How can a nanobody cover an exposed hydrophobic patch while accommodating the charges around it? That is the problem posed by this largely helical face of the ABC-type transporter Mla MlaB component from Acidobacteriaceae. All structures and binding effects here are predictions from computer-built interfaces, not measurements.

Target: MLKIERSSDGNVTTLHLIGRLQEEHIPELIREIEKSGSVIQISMAEVDLVDLAGIRFLARCRSEGIPLLNSSQYITEWIDKELL

Starting nanobody: QVQLQESGGGLVQPGGSLRLSCAASGSIVNADFAGWYRQAPGKQREPVAISFEDGSTLYAEPVKGRFTISRDNAQNKVYLQMNSLKPEDTAVYYCWLLILRRIRSSWGQGTQVTVSS

Numbering runs sequentially along each chain, not by an antibody scheme. The target presents nonpolar Ile26, Pro27, Ile30 and Phe57 among charged Glu23, Glu34, Arg56, Arg60 and Glu64. Every substitution is made in the binder and judged against the template, the best design so far.

## Trial 1

Q: Is F33N+L98A likely to gain or lose affinity?

A: Likely to lose a great deal. In the template, binder Phe33 rests on target Ile30 and Phe57, and binder Leu98 on target Glu34. The smaller replacements probably strip away nonpolar cover, but the variant has no reliable placement to inspect.

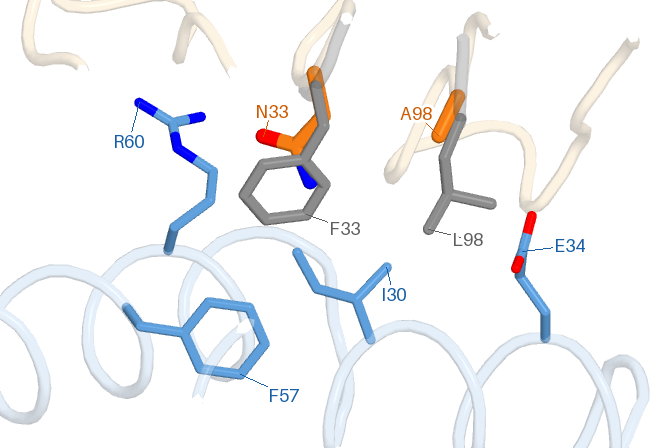
F33N+L98A laid onto the template's pose near target Ile30, Glu34, Phe57 and Arg60, with old side chains gray, new ones orange and target residues blue. These views use one predicted model apiece and draw its polar contacts as dashes; the text goes by what most predictions agree on, which may be fewer bonds.

## Trial 2

Q: Does F52L raise, lower or preserve predicted binding?

A: It lowers it. The binder's Phe52 lies against target Phe57, whereas leucine finds no lasting contact, perhaps for lack of reach. The salt bridge from binder Lys64 to target Glu23 also disappears.

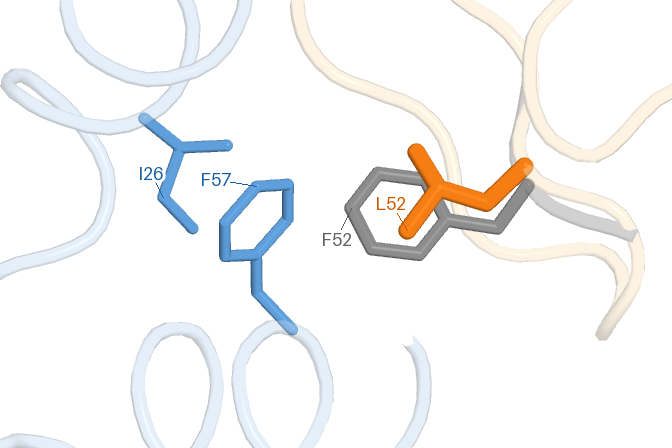
F52L near target Ile26 and Phe57.

## Trial 3

Q: Is D32L+F33V+F52L expected to increase affinity?

A: No; a large decrease is expected. The binder gives up Asp32, which pairs with target Arg60, and both rings that meet target Phe57. With the pose uncertain, these losses cannot be weighed separately.

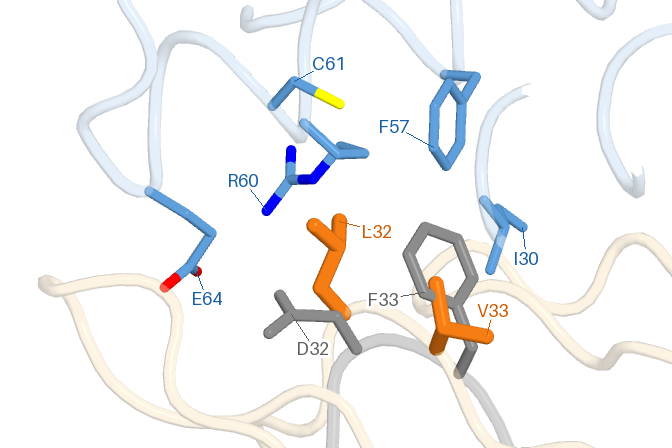
D32L+F33V near target Ile30, Phe57, Arg60 and Glu64.

## Trial 4

Q: Does F52M+T57L+L58I leave predicted binding intact?

A: Yes, and it improves it. Binder Met52 keeps the contact with target Phe57 that leucine lost, suggesting that a long, flexible chain can replace the ring. Binder Ile58 adds target Pro27 to its neighbors Glu23 and Ile26, while binder residue 57 still only grazes target Glu23. No substitution can be credited alone; all three enter the template.

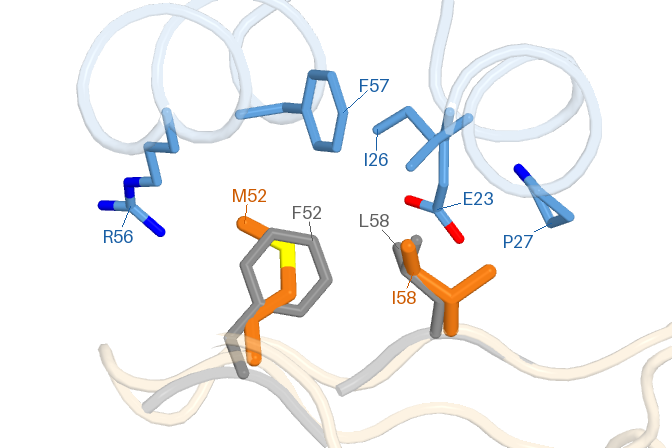
L58I+F52M near target Glu23, Ile26, Pro27 and Phe57.

## Trial 5

Q: What is the predicted binding consequence of S56L?

A: Improvement. Serine hardly reaches target Arg56, but leucine settles against both it and target Ala53. Binder Asp54 also gains a salt bridge and a backbone hydrogen bond to that arginine, so the added bulk may steady the loop. S56L joins the template.

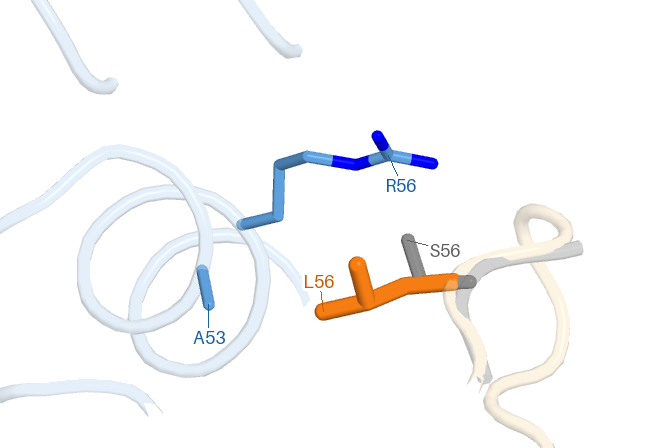
S56L near target Ala53 and Arg56.

## Trial 6

Q: Is L57N+L98V likely to gain or lose affinity?

A: Likely to lose it. Binder Val98 still meets target Glu34, but binder Asn57 loses leucine's faint touch on target Glu23, and binder Ile58 slips off target Pro27. Looser CDR2 packing may contribute.

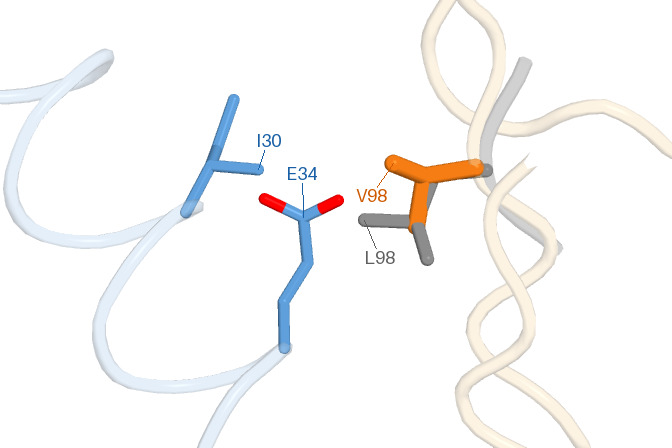
L98V near target Ile30 and Glu34.

## Trial 7

Q: Does L56Y+L98K+L100I raise, lower or preserve predicted binding?

A: It lowers it sharply, despite new contacts. Binder Tyr56 hydrogen-bonds to target Glu23, binder Lys98 pairs with target Glu34, and binder Ile100 reaches target Ile66. However, the binder loses Trp96's packing against target Glu34, Asp32's against target Arg60, and Asp54's backbone bond to target Arg56. The new polar pairs may not repay the disturbed fit and the cost of shedding water.

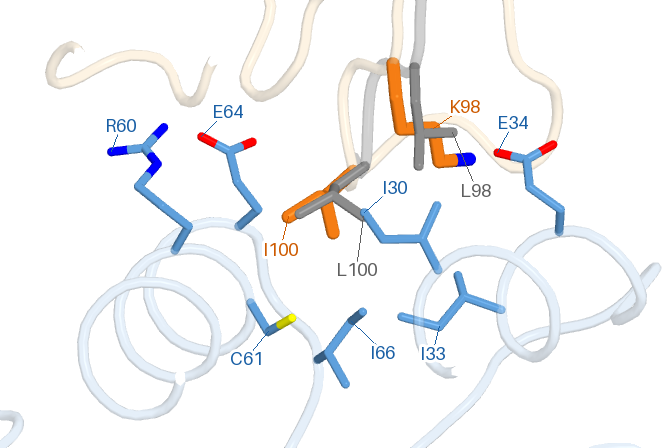
L100I+L98K near target Glu34, Arg60, Cys61, Glu64 and Ile66.

## Trial 8

Q: Is F33Q+W96Y+I103W expected to increase affinity?

A: No; a steep drop is expected, and no dependable pose emerges. In the template, binder Phe33 and Trp96 cover target Ile30, with the indole also hydrogen-bonding to target Glu34. Binder Ile103 nestles among target Ile33, Gly37, Ser38 and Ile40. Lost cover or crowding by the new tryptophan could each be responsible.

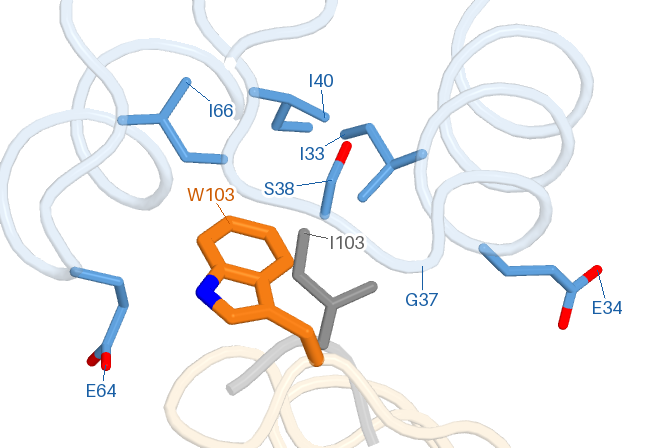
I103W near target Ile33, Gly37, Ser38 and Ile40.

## Trial 9

Q: Does I50P+E53D+R101S leave predicted binding intact?

A: No, it impairs it. Binder Pro50 still meets target Pro27, binder Asp53 keeps the salt bridge to target Arg60, and binder residue 101 remains marginal. Yet binder Asp54 loses both bonds to target Arg56, possibly because proline reshapes CDR2.

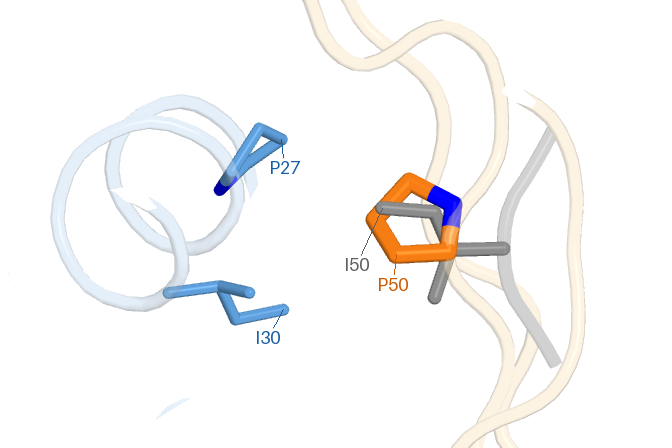
I50P near target Pro27 and Ile30.

## Trial 10

Q: What is the predicted binding consequence of L100Y+R101L?

A: Decline, and a large one. Binder Leu100 sits against target Arg60, Cys61 and Glu64, but tyrosine only skims Glu64, and the new Leu101 takes over the site. This shift probably strains CDR3, since binder Leu98 leaves target Glu34 and binder Ile103 leaves target Ile33.

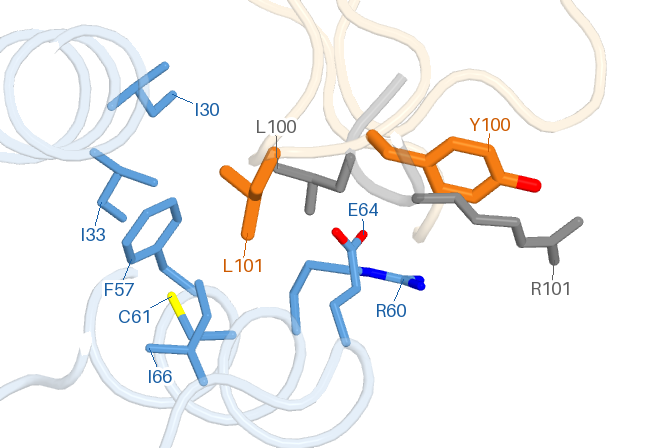
R101L+L100Y near target Phe57, Arg60, Cys61 and Glu64, with the old binder laid onto the new pose.

## Trial 11

Q: Is A31V likely to gain or lose affinity?

A: Likely neither. Neither side chain holds a contact with the target, so the extra methyl groups have little to offer. The template keeps alanine.

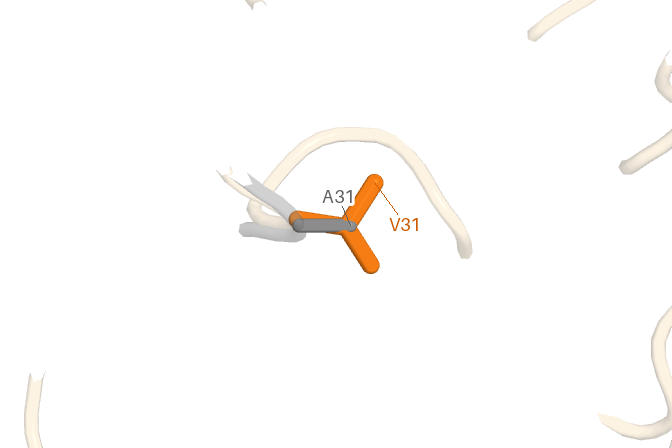
A31V, with no target residue close enough to draw.

## Trial 12

Q: Does R102H raise, lower or preserve predicted binding?

A: It preserves it. Both side chains merely brush target Ser38, and binder Leu56 loses its packing against target Arg56 without evident cost. The template is unchanged.

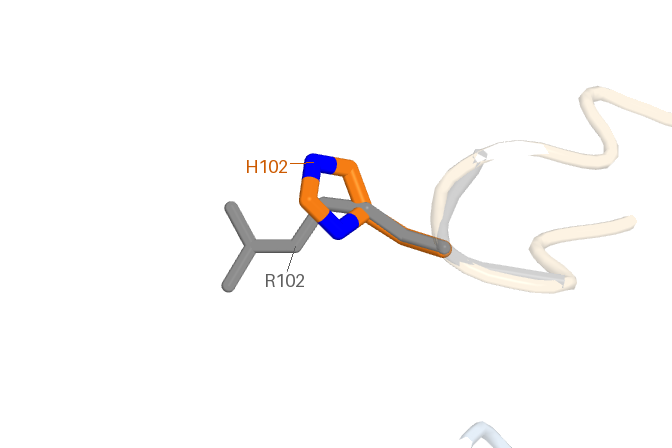
R102H, with no target residue close enough to draw.

## Trial 13

Q: Is S105I expected to increase affinity?

A: No; a large decrease is expected. Isoleucine replaces serine's hydrogen bond to target Glu34 with nonpolar contact. Binder Trp96 and Leu98 also lose their hold on that glutamate, suggesting that the branched side chain disrupts the whole cluster.

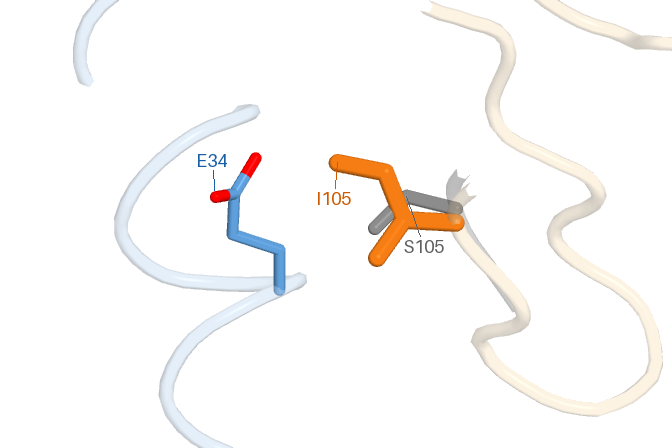
S105I beside target Glu34.

## Trial 14

Q: Does E53P+D54G+I103V leave predicted binding intact?

A: No, it impairs it. Binder Pro53 touches target Arg60 without glutamate's salt bridge, binder Gly54 abandons target Arg56, and binder Val103 falls short of target Ile40. Any of these losses could contribute.

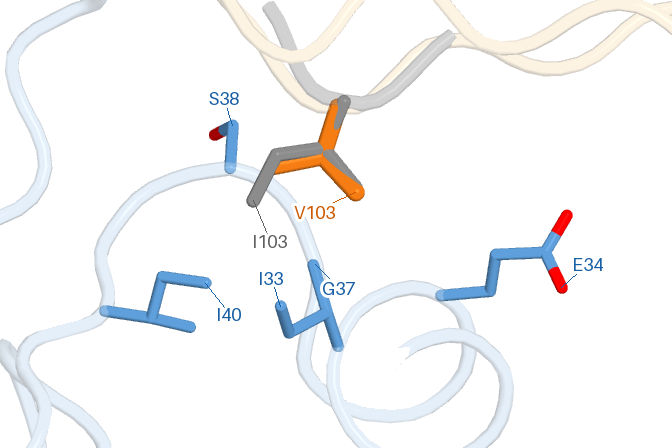
I103V near target Ile33, Gly37, Ser38 and Ile40.

## Trial 15

Q: What is the predicted binding consequence of E53K+R102G?

A: Improvement. This is surprising, because binder Lys53 trades a salt bridge with target Arg60 for a like-charge approach, though it still packs there. Binder Gly102 makes no stable contact. Binder Met52 gains packing against target Arg60, and binder Arg101 against target Glu64, which may compensate, but the contacts do not settle the cause. Both substitutions enter the template.

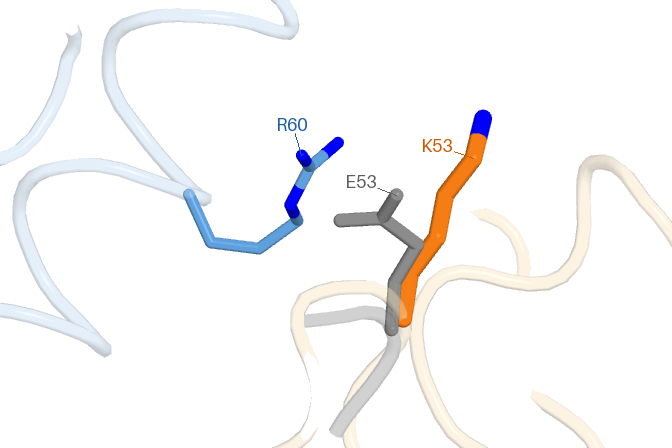
E53K beside target Arg60.

## Trial 16

Q: Is A34V+S105R likely to gain or lose affinity?

A: Likely neither, so the template stands. Binder residue 34 stays off the interface, while binder Arg105 lies against target Glu34 without serine's hydrogen bond. That bond thus seems dispensable; unlike isoleucine, flexible arginine may leave its neighbors undisturbed.

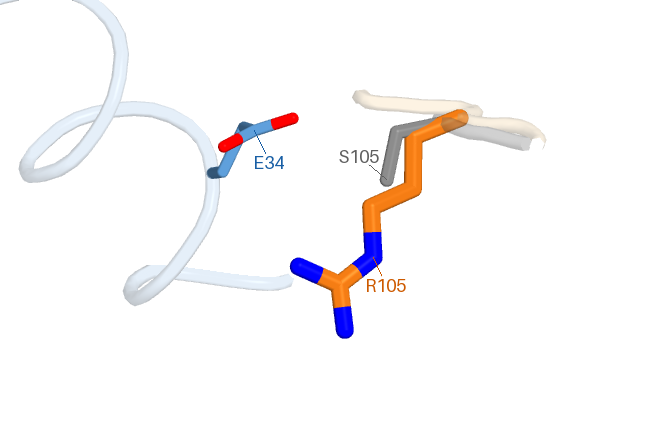
S105R beside target Glu34.

## Trial 17

Q: Does F33Y+I58F+L100S raise, lower or preserve predicted binding?

A: It lowers it greatly, leaving no trustworthy pose. Binder Tyr33 adds a hydroxyl where phenylalanine meets target Ile30 and Phe57. Binder Phe58 may crowd target Ile26 and Pro27, and binder Ser100 removes leucine's bulk beside target Cys61. Their separate effects are unknown.

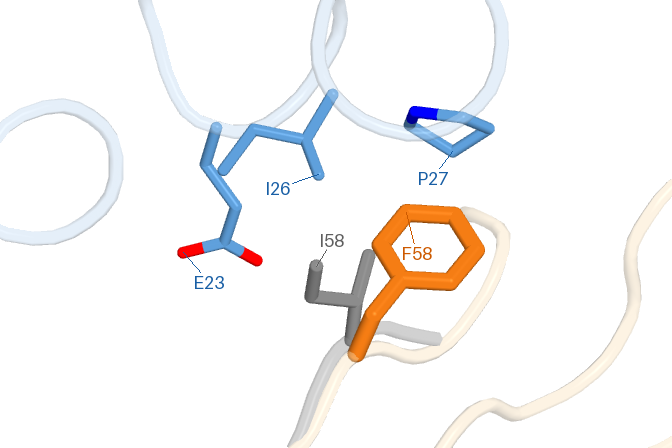
I58F laid onto the template's pose near target Glu23, Ile26 and Pro27.

## Trial 18

Q: Is V29A+N30G+I99R expected to increase affinity?

A: No; essentially no change is expected. None of these binder positions engages the target before or after, which probably explains their tolerance. None is carried forward.

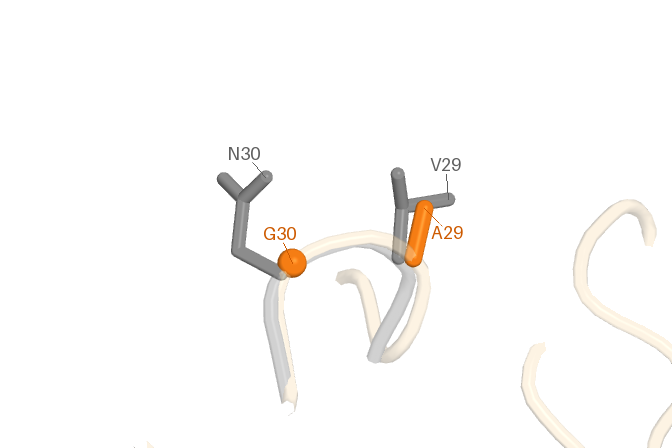
V29A+N30G, with no target residue close enough to draw.

## Trial 19

Q: Does N30G+K53L leave predicted binding intact?

A: Yes, essentially untouched, and the template stays. Binder residue 30 remains out of contact, and binder Leu53 packs against target Arg60 as lysine does. Removing the like charge brings no evident gain, though binder Ile103 also loses target Ile40.

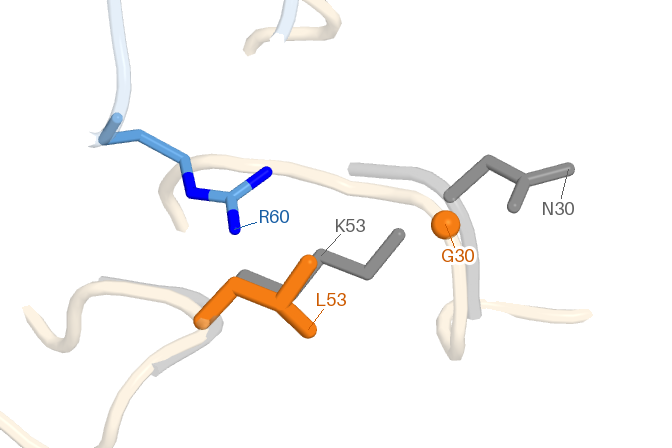
K53L+N30G, with target Arg60 drawn.

## What the target wants

The best design comes from trial 15 and carries F52M+E53K+S56L+T57L+L58I+R102G. It is predicted to bind far better than the starting nanobody, with a confidently modelled interface.

Final nanobody: QVQLQESGGGLVQPGGSLRLSCAASGSIVNADFAGWYRQAPGKQREPVAISMKDGLLIYAEPVKGRFTISRDNAQNKVYLQMNSLKPEDTAVYYCWLLILRGIRSSWGQGTQVTVSS

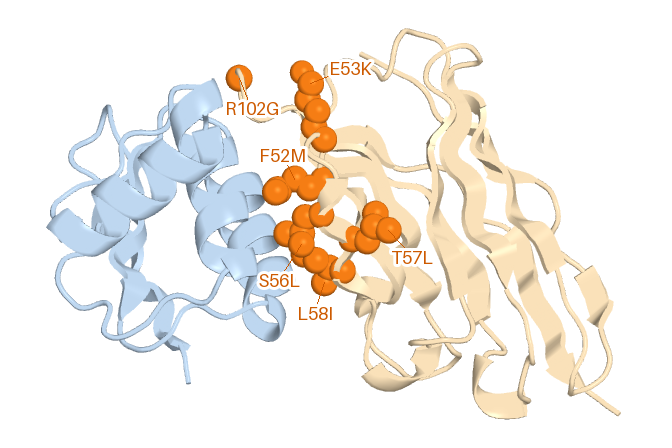
The final complex, with the target pale blue, the binder pale orange and side chains that differ from the start as orange spheres.

The predictions favor nonpolar cover at the center: binder Phe33 and Met52 on target Phe57, and binder Ile50 and Ile58 around target Pro27. Every variant replacing Phe33 fares badly, although none changes it alone. Toward the edges, they favor aliphatic side chains: binder Leu56 by target Ala53, binder Leu100 by target Cys61, and binder Ile103 by target Ile33.

The favored polar anchors are binder Asp32 with target Arg60, binder Asp54 with target Arg56, and binder Trp96 with target Glu34, supported by binder Leu98 and Ser105. Binder position 53 needs no acid, and positions 29–31, 34, 99 and 102 tolerate the changes tried.

The predictions argue against leucine at binder position 52, isoleucine at 105, and combinations that put proline in CDR2 or displace Leu100. Overall, they favor preserving the fit of neighboring residues over adding a polar pair at its expense.